# Recognition of a HEPN domain protein by a nanobody

The target was an LA2681-like HEPN domain-containing protein, possibly just one domain of it.

Target sequence: MDSEKQFPTFDCMISNTQEPYDSEVENYFINAQYLAIELNNLRLLDREWSANYVKMIKFLSDLSDSIIYKKSPPSHDFLVDLAMGEETEDSSSERLLRSQNPLVGNLMRAALKARELMFWFVRLSKETRFAEGFNINSYEGLPFLRLVLVYRSIVLSK

The binder was a nanobody, numbered here sequentially rather than by an antibody scheme.

Starting sequence: QVKLEESGGGLVQAGRSLRLSCAASEHLLSLYLMGWFRQAPGKERESVAVILIEDNIKSYADSVKGRFTISRDNAKKTLYLQMNSLKPEDTAVYYCAALKIKGKPSKSWGQGTQVTVSS

The target's site was largely helical, with a nonpolar patch formed by Met84, Pro143, Phe144, Leu147, Val150, Tyr151 and Ile154. Charged residues, including Arg115, Glu140 and Arg146, lay nearby, as did a loop carrying Asp90 and Ser91. All structures and outcomes below are computed predictions; none came from an assay.

## Trial 1

The first variant combined p.Lys58Glu, p.Ile101Thr and p.Gly103Pro. Binder Lys58, in CDR2, had no steady contact; in CDR3, Ile101 rested on target Leu147 and Gly103 grazed Ser93. The predicted call was that binding went down. No reliable pose emerged, so no single edit could be blamed, and the starting design remained the running best.

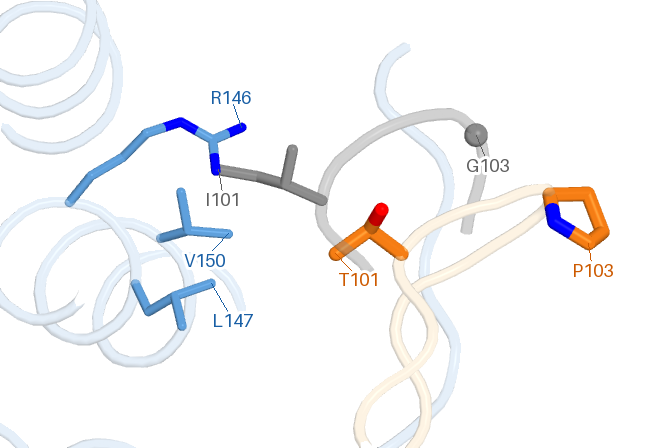
Edits p.Ile101Thr and p.Gly103Pro near target Arg146, Leu147 and Val150, with old side chains gray, new ones orange and target residues blue. Dashes in these pictures mark polar contacts in a single prediction; the description keeps to bonds found in a majority of the models.

## Trial 2

The edit p.Tyr32Asp replaced a CDR1 ring that lay against target Leu147. The variant was predicted to bind more strongly than the running best. Asp32 formed a salt bridge with target Arg146, suggesting that charge pairing was worth more here than the ring's packing. The edit was carried forward.

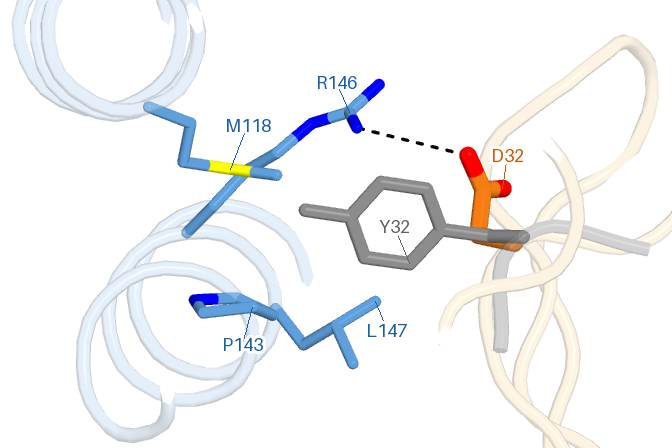
Edit p.Tyr32Asp with target Met118, Pro143, Arg146 and Leu147.

## Trial 3

Next came p.Leu33Phe and p.Asp55Thr. Binder Leu33, in CDR1, touched target Phe144, while Asp55, in CDR2, had no steady partner. With both in place, predicted binding was about the same as for the running best. Phe33 reached Leu147 as well as Phe144, and Thr55 remained unengaged. The larger ring apparently fitted without net benefit, and neither edit was kept.

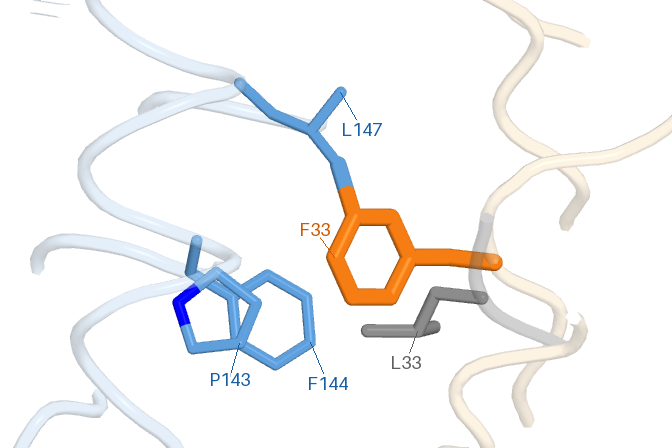
Edit p.Leu33Phe with target Pro143, Phe144 and Leu147.

## Trial 4

The edits p.Glu54Thr and p.Ile101Pro altered binder Glu54, salt-bridged from CDR2 to target Arg115, and Ile101, packed against Leu147 and Val150. The computed call had binding sharply down, and both were discarded. No dependable pose was found. Removing the charge or constraining CDR3 with proline could each have been responsible.

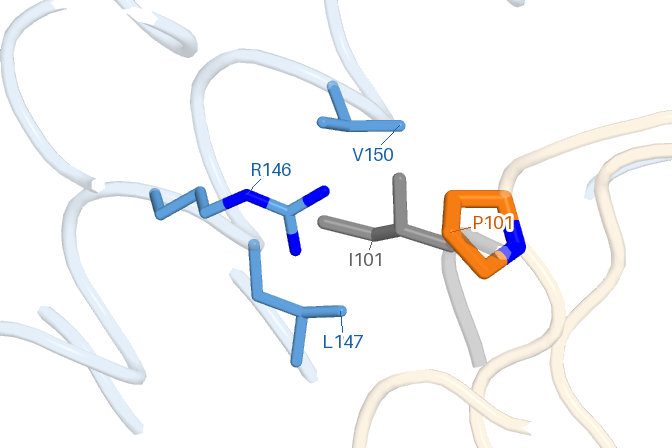
Edit p.Ile101Pro with target Arg146, Leu147 and Val150.

## Trial 5

This trial paired p.Leu33Gln with p.Ser106Phe. Binder Leu33 sat against target Phe144, and Ser106, in CDR3, had a backbone hydrogen bond to Tyr151. The variant was expected to bind far less strongly than the running best and was dropped. It could not be placed with confidence. A polar amide may have suited the nonpolar patch poorly, or Phe106 may have crowded the loop.

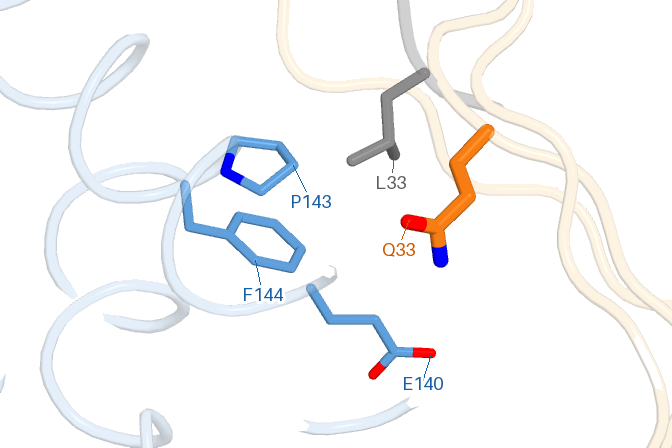
Edit p.Leu33Gln with target Glu140, Pro143 and Phe144.

## Trial 6

Here p.Lys58Glu was tried alone, at a binder residue that only brushed target Asn137. With it in place, modelled binding roughly matched the running best. Glu58 brushed the same residue, so the position seemed too peripheral for charge reversal to matter. The edit was not kept.

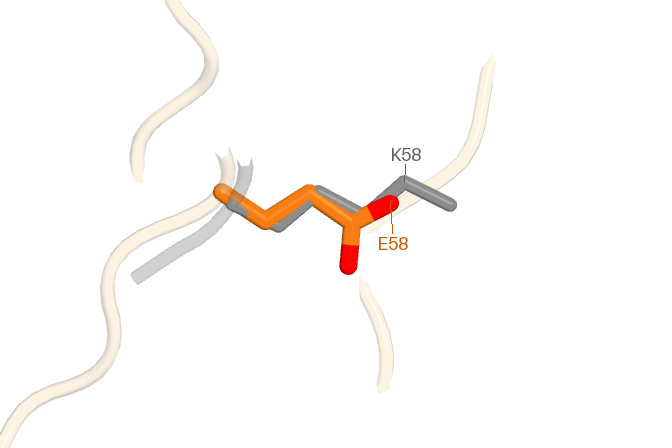
Edit p.Lys58Glu, with no target residue close enough to be drawn.

## Trial 7

The edits were p.Asp32Tyr, p.Ile101Leu and p.Lys104Gly. Binder Asp32 paired with target Arg146, Ile101 touched Leu147 and Val150, and Lys104, in CDR3, lay against Asp90. The predicted call was a fall in binding, and none was retained.

In a shifted pose, Tyr32 hydrogen-bonded to Arg146 and touched Leu147, while Leu101 and Gly104 only skimmed the target. Despite new contacts elsewhere, binder Ser106 lost its bond to Tyr151. Undoing the Asp32 salt bridge and loosening CDR3 both plausibly contributed.

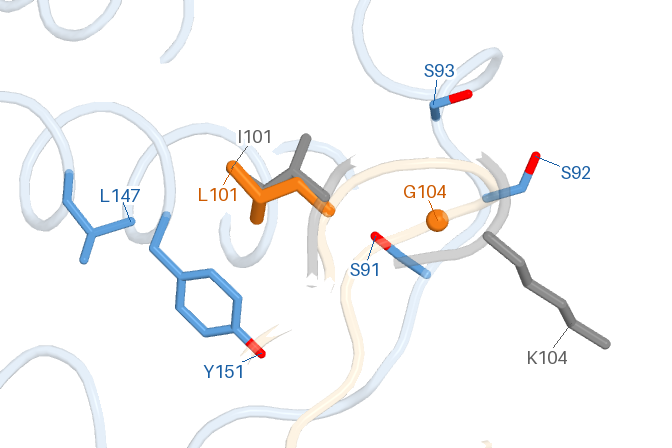
Edits p.Ile101Leu and p.Lys104Gly with target Ser91, Ser92, Ser93, Leu147 and Tyr151, the old binder overlaid on the new pose.

## Trial 8

This variant joined p.Lys58Glu and p.Ile101Thr. Binder Lys58 grazed target Asn137, and Ile101 rested on Leu147 and Val150. It was predicted to bind more strongly than the running best, and both edits were carried forward.

The pose moved: Thr101 met Tyr151 and Ile154, while Glu58 barely reached Glu140. Binder Asp32, Leu33 and Val50 gained packing on Leu147, Met84 and Val80, respectively, and Lys104 left Asp90. Since Glu58 alone had been neutral, the smaller threonine probably allowed the reseating. Trial 1's different outcome could have reflected its Pro103 or its Tyr32.

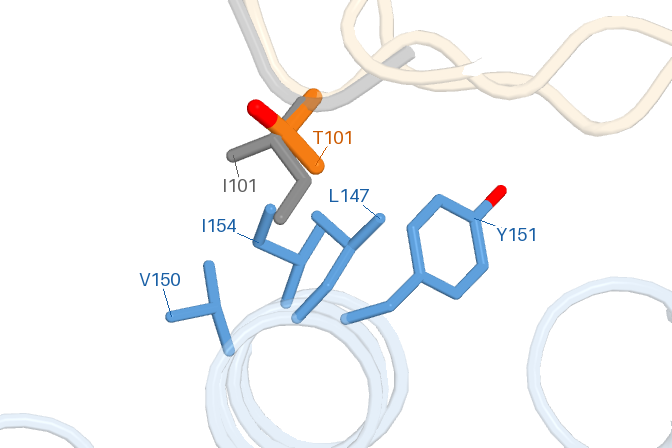
Edit p.Ile101Thr with target Leu147, Val150, Tyr151 and Ile154, the old binder overlaid on the new pose.

## Trial 9

The edits p.Leu29Ser and p.Thr101Leu changed binder Leu29, a CDR1 residue without steady contact, and Thr101, which touched target Tyr151 and Ile154. With these in place, computed binding was weaker than for the running best, which stood. Leu101 contacted Leu147, Val150 and Tyr151, but binder Asp32, Ile57 and Ala97 lost packing. Leucine's bulk may have disturbed the fit, although an indirect effect of the unengaged Ser29 remained possible.

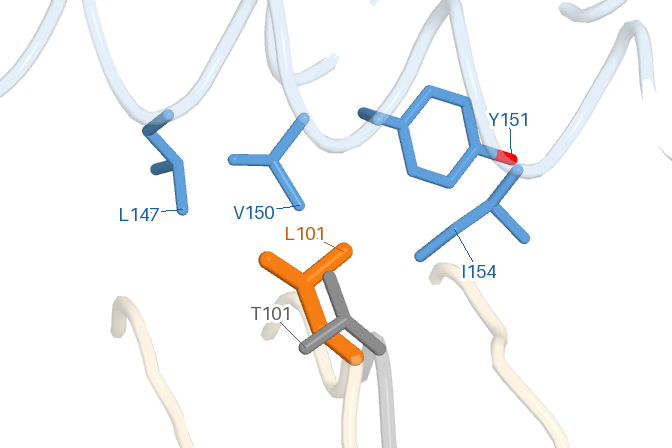
Edit p.Thr101Leu with target Leu147, Val150, Tyr151 and Ile154.

## Trial 10

The lone edit p.Leu33Ile concerned a binder side chain now lying against target Met84, Phe144 and Leu147. The predicted call was flat, and the edit was set aside. Ile33 kept the same partners, with small contact changes elsewhere, suggesting that nonpolar character mattered more than branching.

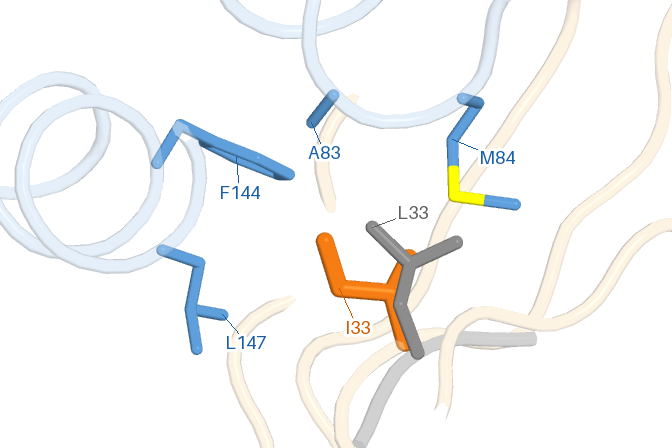
Edit p.Leu33Ile with target Ala83, Met84, Phe144 and Leu147.

## Trial 11

Here p.Leu33Phe accompanied p.Lys100Tyr. Binder Leu33 touched target Met84, Phe144 and Leu147, while Lys100, in CDR3, grazed Tyr151. The variant was modelled as binding far less strongly than the running best and was dropped.

Phe33 kept leucine's partners, but Tyr100 found none. Binder Asp32, Val50 and Ile57 lost packing, though Ser59 and Lys104 gained contacts. Phe33 had been tolerated in trial 3, which cast suspicion on Tyr100, but the pose had since changed.

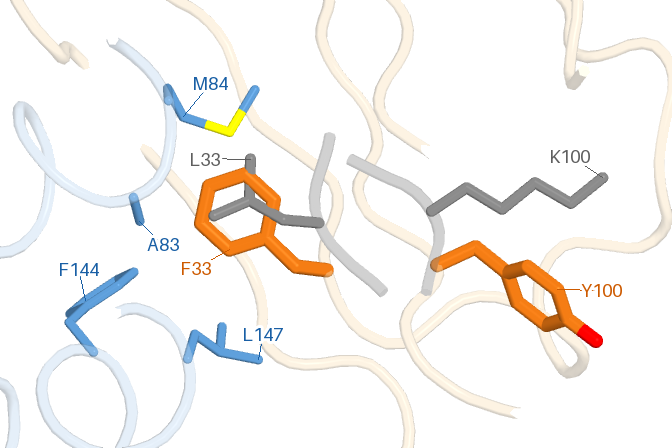
Edits p.Leu33Phe and p.Lys100Tyr with target Ala83, Met84, Phe144 and Leu147.

## Trial 12

The edit p.Pro105Gln replaced a CDR3 proline resting on target Ile154. With it in place, predicted binding was much weaker than for the running best, so proline stayed. Gln105 still touched Ile154 and hydrogen-bonded to the Ser91 backbone, but the pose shifted, separating binder Leu33 from Met84, Val50 from Val80 and Ile57 from Glu140. Proline's rigidity had probably held the loop in a shape that supported those distant contacts.

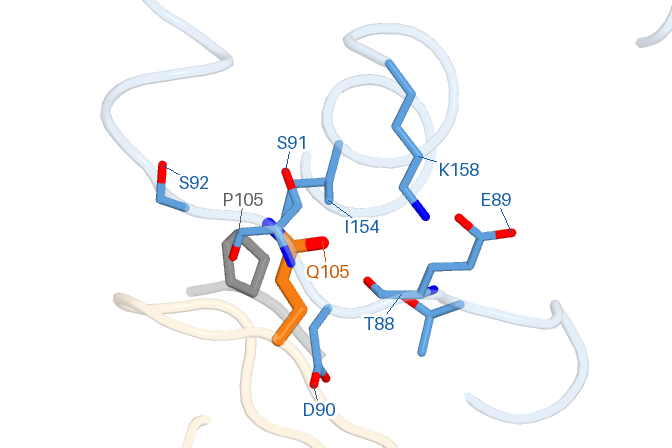
Edit p.Pro105Gln with the target's Thr88 to Ser92 stretch, Ile154 and Lys158.

## Trial 13

The edits were p.Ser59Glu and p.Ser108Tyr. Binder Ser59, in CDR2, hydrogen-bonded to target His76 and touched Phe144; Ser108, in CDR3, skimmed Met84. The computed call put binding steeply down, and both were abandoned. No trustworthy pose resulted. Glu59 may have been repelled by target Glu140, or either larger side chain may have lacked room.

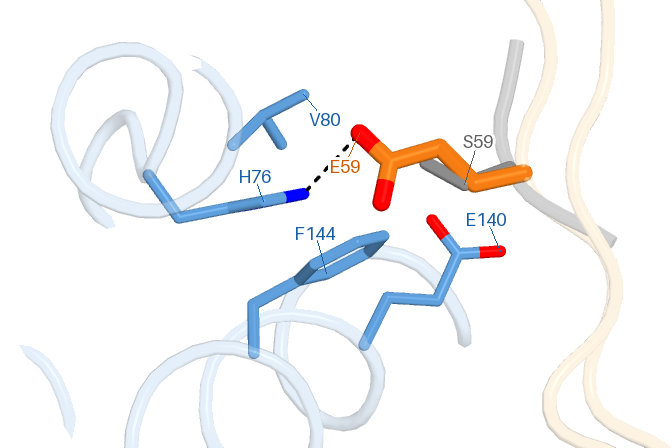
Edit p.Ser59Glu with target His76, Val80, Glu140 and Phe144.

## Trial 14

This trial combined p.Leu52Tyr and p.Pro105Met. Binder Leu52, in CDR2, lay on target Pro143 and Phe144, and Pro105 on Ile154. The variant was expected to bind less strongly than the running best and was not kept.

Tyr52 traded Phe144 for Tyr139, while Met105 spread across Ser91, Ser93, Leu96, Val150 and Ile154. New polar bonds formed, but the shifted pose shed the same packing as in trial 12. This again suggested a structural role for proline, though Tyr52 may have contributed.

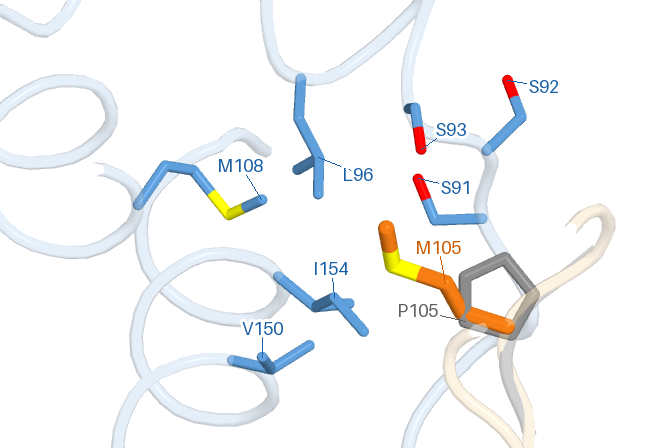
Edit p.Pro105Met with target Ser91, Ser93, Leu96, Val150 and Ile154, the old binder overlaid on the new pose.

## Trial 15

The edits p.Met34Ile, in CDR1, and p.Lys104Arg, in CDR3, changed binder residues with no steady target contact. With both in place, predicted binding was stronger than for the running best, and they were carried forward. Neither new residue engaged the target steadily, and binder Thr101 lost Tyr151, so the contacts did not explain the gain.

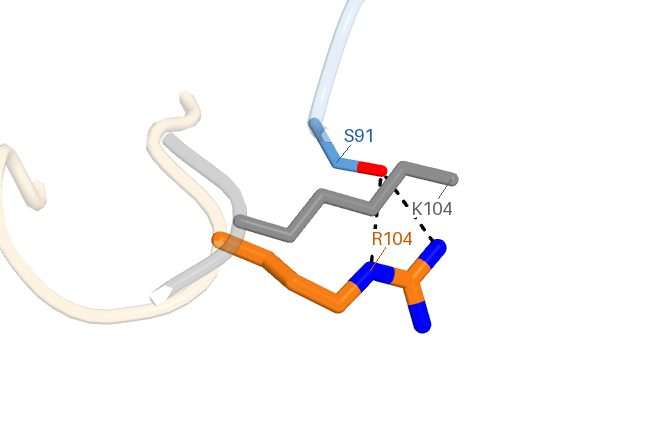
Edit p.Lys104Arg near target Ser91.

## Trial 16

The edits were p.Leu33Ile, p.Asp55Glu and p.Leu99Met. Binder Leu33 touched target Met84, Phe144 and Leu147; Asp55 grazed Met118 and Pro143; and Leu99, in CDR3, contacted Ala83, Met84, Leu147 and Tyr151. The predicted call was that binding went up, and all were kept.

Ile33 retained its partners, Glu55 settled on Pro143, and Met99 gave up only Ala83. Binder Glu54 gained a salt bridge to Arg146, and Ser59 and Lys107 gained hydrogen bonds, while Ser47 lost Val80 and Asp81. Since Ile33 alone had been neutral, glutamate's reach or methionine's flexibility probably helped, but neither was isolated.

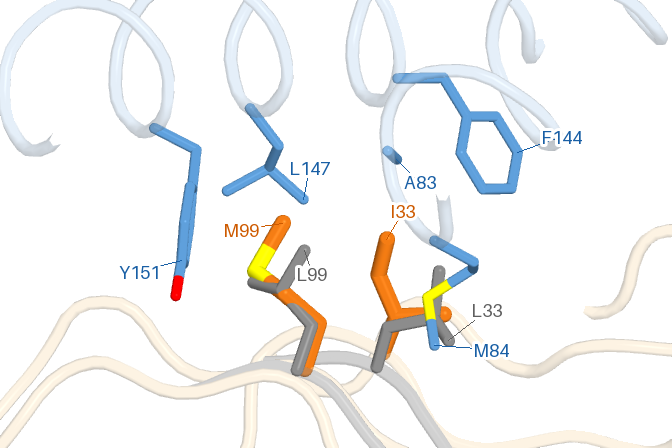
Edits p.Leu99Met and p.Leu33Ile with target Ala83, Met84, Phe144, Leu147 and Tyr151.

## The final design and the target's preferences

Trial 16 gave the overall best design, with a confident modelled interface and far stronger predicted binding than the start.

Final sequence: QVKLEESGGGLVQAGRSLRLSCAASEHLLSLDIIGWFRQAPGKERESVAVILIEENIESYADSVKGRFTISRDNAKKTLYLQMNSLKPEDTAVYYCAAMKTKGRPSKSWGQGTQVTVSS

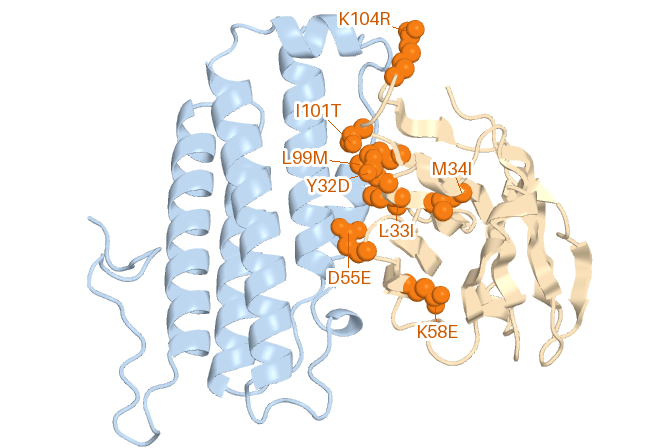
The final complex, with the target pale blue, the binder pale orange and side chains that differ from the start as orange spheres.

The predictions favored nonpolar cover for target Met84, Pro143, Phe144, Leu147 and Tyr151, supplied by binder Ile33, Leu52 and Met99, with framework Phe37 and Trp109 also on Met84. They favored acidic side chains near target Arg115 and Arg146. In the final model Glu54 paired with both, while Asp32 lay against Leu147.

In CDR3, the predictions preferred compact Thr101 and rigid Pro105 beside target Ile154, with Ser106 and Lys107 hydrogen-bonding to Tyr151 and the target backbone, respectively. Small, polar Ser59 suited target His76 and Glu140.

The clearest thing to avoid was replacing Pro105. On evidence from combined edits only, the predictions also discouraged a polar residue at binder position 33, loss of the acid at 54, proline at 101 or 103, leucine at 101, and larger residues at 52, 59, 100, 106 or 108. Extra local contacts did not help when packing elsewhere in the modelled interface gave way.